# Side-chain swaps in a minibinder against a DUF551 domain-containing protein

The target is a DUF551 domain-containing protein.

Target sequence: MQILINALDKIKKEISPASSLYDRGWNDALEKAKECFTSYNPVIEWIPTELMLPPEPDEDVDIEELPQYTVTIKGAEWPTSLRYIGNGEWADVGVGREIKYTVSAWMPMPEAYKEN

Starting binder: SPAERLRLISILRRAASYVVRAIKVANGDFSSKPMSEEEEEKFAEEQAEKHPEAYKIFRMMRKAIEKLAAQ

Predicted starting complex, target first:
């Protein structure tokens, strides 16, 4: 991908206050092409817990600070979010570590939508 | 993974469409009319002599797509 990003940058035009609408539009389109690569997120797909688990958290991280994942709780109709607390265990911060959930699959949670 | 490969293909297709848009803008066409992948490839080939550097990058993207699809 870096080869393509470099190639896109190489053909951009120098922009000044005198630059034409065509030159500005050319650069804007090429920047958007480059942004496709720089805004790349990992593929959102279900990861079965029997194949792979998230990174193990540090022992002294509070549950409120652990990252959330989109999960399928075994038997549930709809996905939800839980925190991975380590050693194959999953918890909801609202009910604490004492309530454990059986998760069959997980995926990284997407970034929140950002308004322009 | 197969899903990651499909995602990379999708990103490359979108980037290639923006290169086609750059060519259109350079020709004075600011429309955003959707084009099929086949229409984009035909248009880029027609523009290769007028915009050789943009065409080269478009071909690099298309070749990368073909390579990923063949895996």

All structures and binding outcomes here are computed rather than measured.

1. True or false: the A22E+E53L mutant and the starting binder are predicted to bind about equally? Result: False; predicted binding is far worse, and the starting binder remains the incumbent. Binder Ala22, in helix 1, rests against target Trp26 and Leu30, while binder Glu53, in helix 3, meets target Ile11. The mutant cannot be placed reliably on the target. Forcing a charged glutamate into alanine's small hydrophobic site is a plausible cause, though neither swap is tested alone.

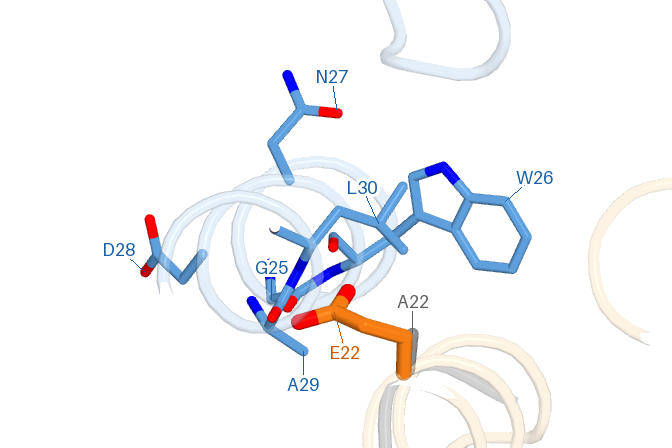
A22E laid onto the earlier pose near target Trp26, Ala29 and Leu30, with the old side chain gray, the new one orange and target residues blue. Throughout, dashed lines are the polar contacts of just the one model drawn; some don't hold up in repeat predictions, and the text doesn't count them.

2. Is modelled binding tighter, looser or the same with L12Y+F30L? Result: Tighter, and both swaps are kept. Binder Leu12 in helix 1 touches only target Phe37, whereas the larger tyrosine also reaches Met1 and Leu4. In the binder's loop, Leu30 meets target Leu21 and Tyr22 just as phenylalanine does. Elsewhere, binder Arg14 gains a salt bridge to target Glu45, and binder Glu4 loses its hydrogen bond to target Tyr40. Broader hydrophobic coverage may help, but the credit belongs to the pair.

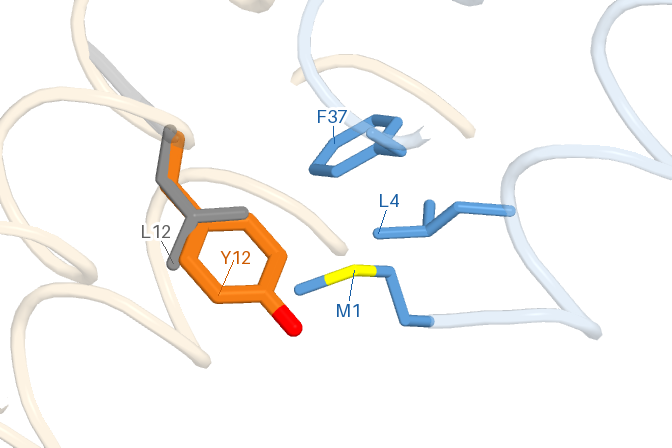
L12Y with target Met1, Leu4 and Phe37, the old binder laid onto the new pose.

3. Could I57F raise the predicted affinity? Result: No, it likely reduces binding, so Ile57 stays. This helix 3 isoleucine lies against target Ala7, Leu8 and Ile11. Phenylalanine gives up Ala7 and extends to target Leu30 and Ala33, while binder Ala22 loses contact with target Trp26. The ring may crowd the surface that helix 1 already uses.

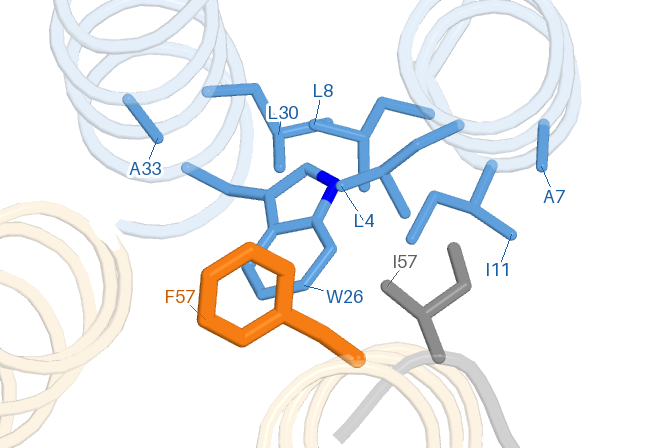
I57F among target Ala7, Leu8, Ile11, Leu30 and Ala33.

4. True or false: I11M leaves predicted binding about level with the incumbent's? Result: False; the mutant is predicted to bind better and becomes the incumbent. Binder Ile11 in helix 1 contacts target Cys36 and Phe37. Methionine keeps both and adds target Met1 and Tyr40, suggesting that a longer, flexible, unbranched chain fills this hydrophobic patch more fully. Binder Arg7 also gains a hydrogen bond to the backbone of target Pro108.

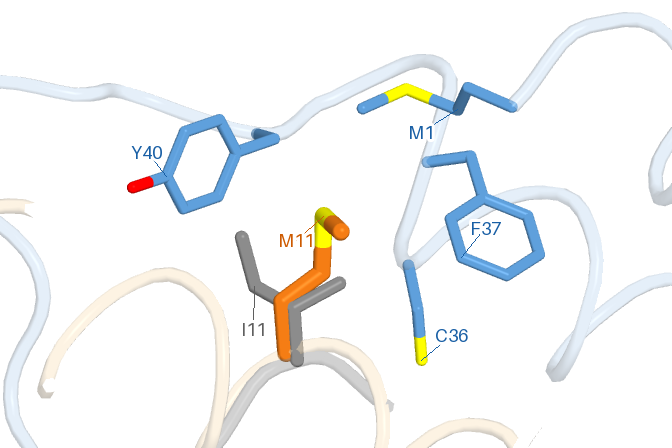
I11M beside target Met1, Cys36, Phe37 and Tyr40.

5. What is the verdict on L6E+K24R: tighter, looser or the same predicted binding? Result: Looser, and the pair is dropped. Binder Leu6, early in helix 1, sits against target Pro55 and Pro108; glutamate leaves both and meets target Ile44 instead. Proline rings offer nonpolar surfaces that probably suit leucine better than a carboxylate. Binder position 24 has no lasting target contact as lysine or arginine.

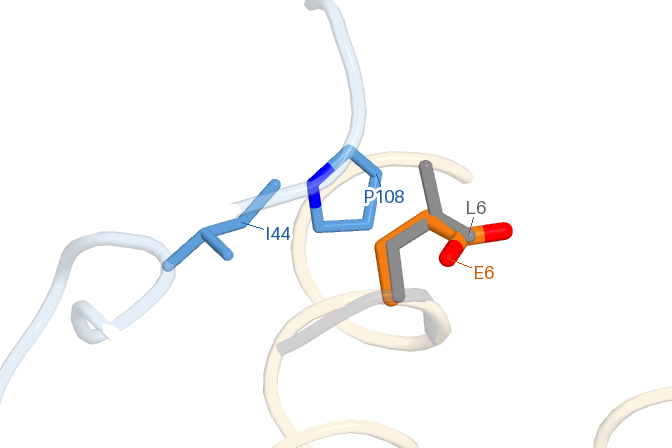
L6E with target Ile44 and Pro108, the old binder laid onto the new pose.

6. Could K24R alone boost the expected affinity? Result: No, binding likely stays level, and the incumbent keeps Lys24. Both side chains are positive, and neither engages the target steadily from this helix 1 position. That points to L6E as the harmful swap in the previous mutant.

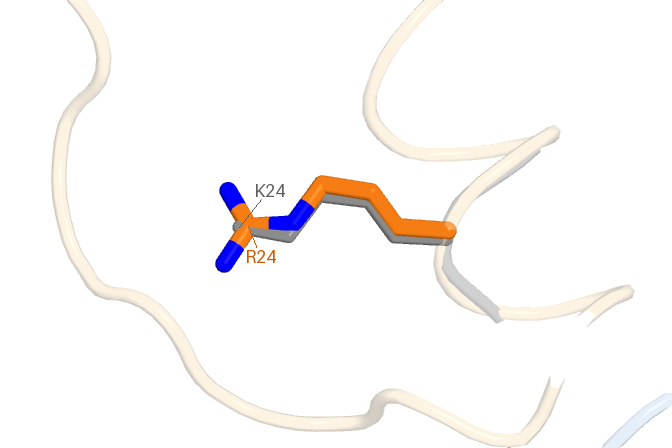
K24R, with no target residue near enough to be drawn.

7. True or false: the E37D mutant and the incumbent have about equal computed affinity? Result: False; it is lower for the mutant, so Glu37 stays. This binder residue lies in helix 2 and makes no steady target contact as either acid. Binder Leu6 loses target Pro55 and Pro108, but the contacts do not explain why shortening this side chain should have that effect.

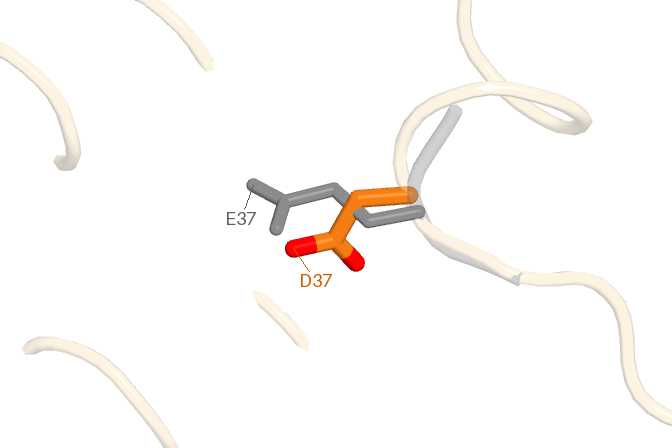
E37D, the old binder laid onto the new pose, with no target residue close enough to show.

8. Does R14H+V19L make modelled binding tighter, looser or the same? Result: Much looser, and neither swap is kept. In helix 1, binder Arg14 lies against target Cys36 and Leu51, forms a salt bridge with Glu45 and hydrogen-bonds to the backbone of Trp46. Histidine, shorter and mostly uncharged, only grazes Cys36. Binder position 19 makes marginal contact as either valine or leucine. Losing the arginine's reach and charge is the likelier cause, although the swaps are not separated.

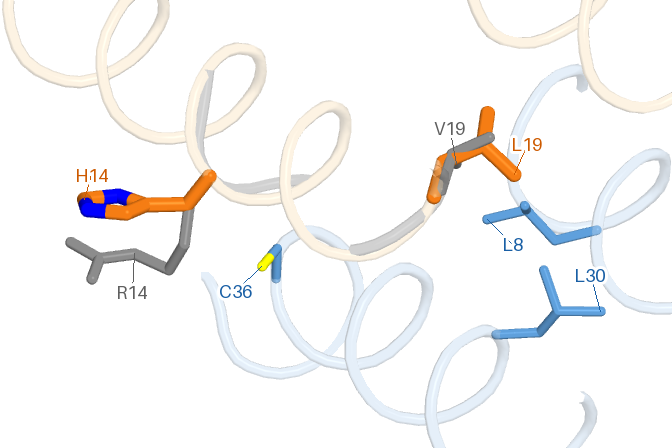
R14H+V19L with target Leu8, Leu30 and Cys36, the old binder laid onto the new pose.

9. Could A22N+I57V strengthen predicted binding? Result: No, it likely weakens binding greatly, and the incumbent stands. Binder Ala22 fits against target Trp26 and Leu30, and binder Ile57 against target Ala7, Leu8 and Ile11. No dependable bound arrangement emerges for the mutant. Asparagine, like glutamate earlier, brings a larger polar group to a nonpolar site, while valine trims the hydrophobic surface of helix 3. Either could contribute.

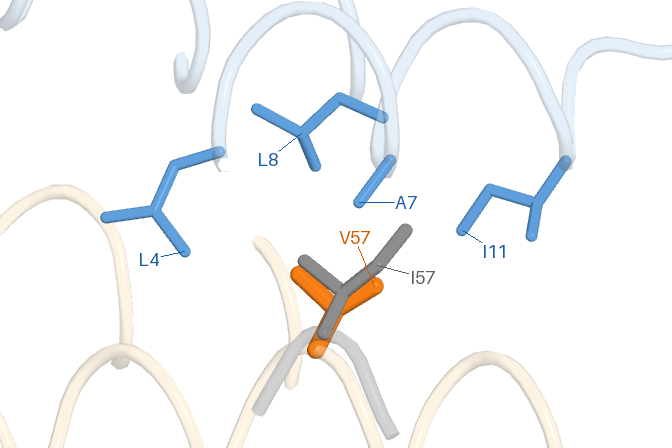
I57V beside target Leu4, Ala7, Leu8 and Ile11.

10. True or false: R7E+Y18W is expected to bind about as well as the incumbent? Result: False; it is expected to bind worse and is set aside. Binder Arg7 in helix 1 contacts target Tyr40, Val43, Glu45 and Pro108, and hydrogen-bonds to the backbones of Pro42, Val43 and Pro108. Glutamate retains only Tyr40, plausibly because it cannot donate those bonds and shares the charge of Glu45. Further along the helix, tryptophan at binder position 18 keeps target Lys32 and Ala33 but trades Cys36 for Ala29. Its share of the loss is unknown.

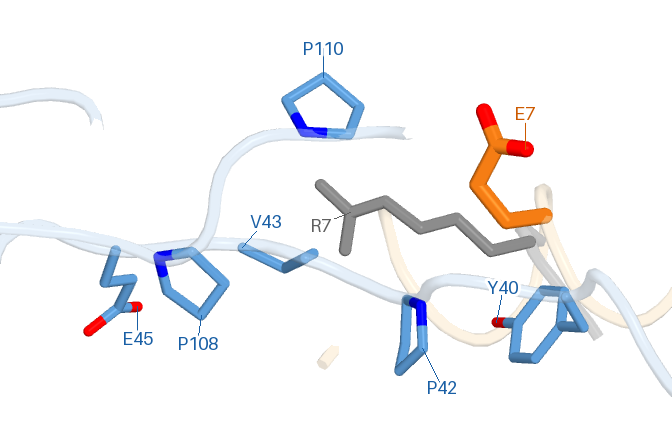
R7E near target Tyr40, Pro42, Val43, Glu45 and Pro108.

11. Tighter, looser or the same: what is predicted for R13Q+E53G? Result: Far looser, so both swaps are discarded. Binder Arg13 in helix 1 touches target Leu51 and hydrogen-bonds to its backbone, whereas glutamine meets target Met52 instead. Glycine at binder position 53 hardly reaches target Ile11 and may also destabilize helix 3. Binder Leu6 comes away from target Pro55 and Pro108 as well. The damage cannot be assigned to one swap.

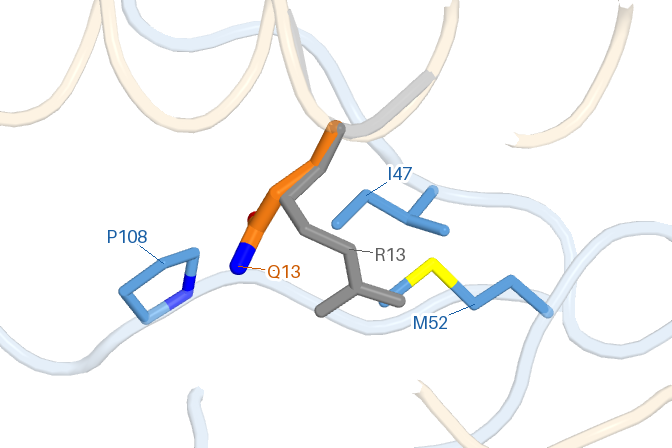
R13Q with target Ile47, Met52 and Pro108, the old binder laid onto the new pose.

12. Could R7S improve the computed affinity? Result: No, it likely reduces binding, and binder Arg7 stays. Serine only brushes target Tyr40 and Pro108, and the arginine's hydrogen bonds to the target backbone disappear. This lone swap shows that a loss needs no negative charge at this position. Arginine's length and hydrogen-bond donors together seem to be what the site favors.

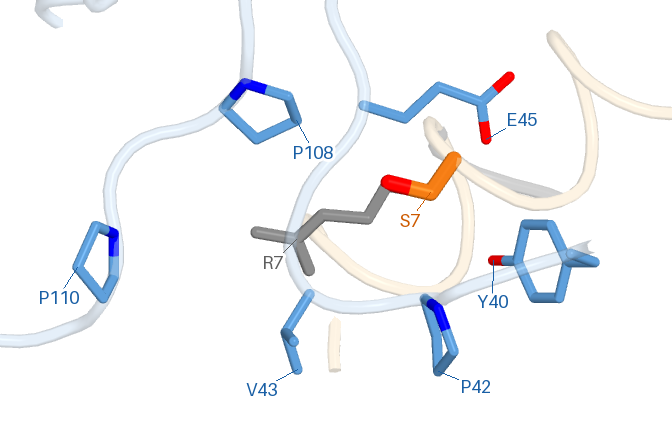
R7S near target Tyr40, Pro42, Val43, Glu45 and Pro108.

13. True or false: V25A+S36T roughly matches the incumbent in predicted binding? Result: False; the mutant is predicted to bind better, and both swaps carry forward. Late in helix 1, binder Val25 touches target Tyr22 and Gly25, while alanine keeps only Gly25. Binder loop position 36 has no steady target contact before or after. Elsewhere, binder Ser10 gains target Met52, and binder Ala54 gains target Trp26. A smaller side chain opposite glycine may let the helices settle together, though a contribution from threonine cannot be excluded.

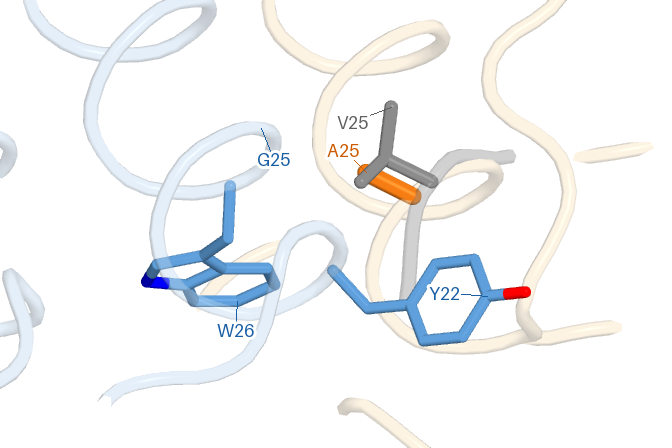
V25A facing target Tyr22, Gly25 and Trp26.

14. Is A54Q modelled to bind more tightly, more loosely or the same? Result: Far more loosely, so Ala54 is retained. Alanine and glutamine both contact target Trp26 from binder helix 3, so the contacts alone do not explain the drop. One possibility is that the space beside the indole ring suits a methyl group much better than a long polar amide.

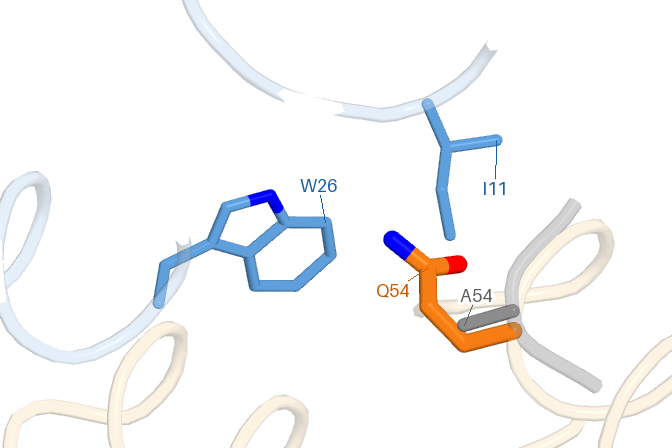
A54Q beside target Ile11 and Trp26.

15. Could M11V+V19A increase the predicted affinity? Result: No, it likely lowers it, and the incumbent is unchanged. Valine at binder position 11 keeps target Cys36, Phe37 and Tyr40 but, like the original isoleucine, misses Met1. Alanine at binder position 19 loses the faint contact that valine makes with target Leu8 and Ala33. The outcome fits a preference for methionine's reach, although either shortening in helix 1 could matter.

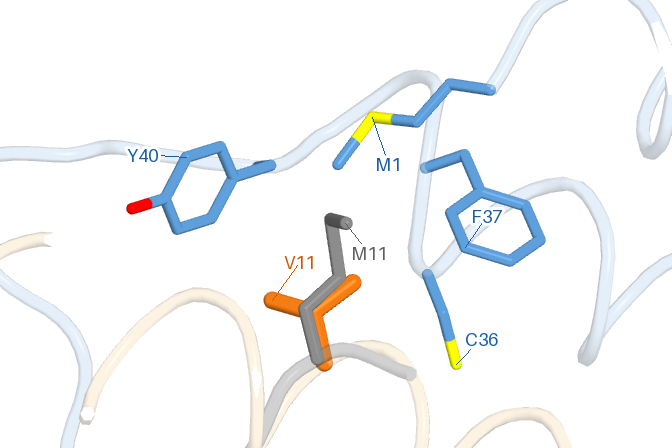
M11V beside target Met1, Cys36, Phe37 and Tyr40.

16. True or false: Y18E+A54W and the incumbent are predicted to bind about equally? Result: False; predicted binding is far worse, and the pair is rejected. Binder Tyr18 lies across target Lys32, Ala33 and Cys36, and binder Ala54 sits against target Trp26. The mutant's placement is too uncertain to read new contacts from it. Glutamate removes a broad aromatic surface, and tryptophan may overfill a site where glutamine already fares badly.

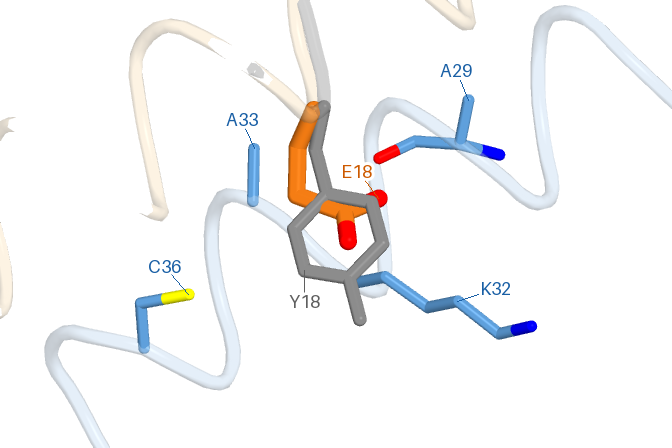
Y18E laid onto the earlier pose near target Ala29, Lys32, Ala33 and Cys36.

The best design overall is mutant 13, which carries I11M+L12Y+V25A+F30L+S36T. It is predicted to bind far better than the starting binder, and its interface is modelled with confidence.

Final binder: SPAERLRLISMYRRAASYVVRAIKAANGDLSSKPMTEEEEEKFAEEQAEKHPEAYKIFRMMRKAIEKLAAQ

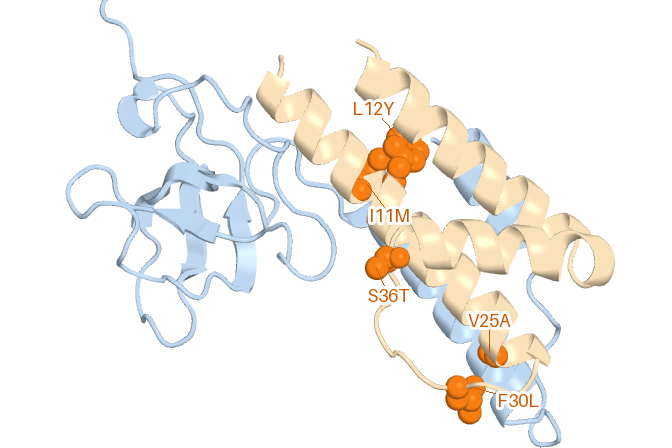
The whole final complex, with the target pale blue, the binder pale orange and the side chains that differ from the start as orange spheres.

What does this target want from a binder? The predictions favor a hydrophobic center on helix 1, with a long, flexible Met11 and an aromatic Tyr12 sharing the patch around target Phe37. Binder Leu6 covers target Pro55 and Pro108, and binder Tyr18 spans target Lys32, Ala33 and Cys36. From helix 3, aliphatic Ile57 and the untested Met60 and Met61 cover the target helix around Leu4 and Leu8.

They also favor long arginines along helix 1: Arg7 for hydrogen bonds to the target backbone, Arg14 for the salt bridge to target Glu45, and Arg13 against target Leu51. Near target Gly25 and Trp26, they favor small side chains, with alanine at binder positions 22, 25 and 54. The evidence for binder positions 12, 13, 14, 18, 22 and 25 comes only from paired swaps and is less certain.

The predictions argue against shortening those arginines, putting an acid at binder position 6, adding bulk or polarity at 22 or 54, or placing phenylalanine at 57. Even conservative swaps away from the interface deserve checking, since K24R is predicted to be neutral while E37D is predicted to weaken binding.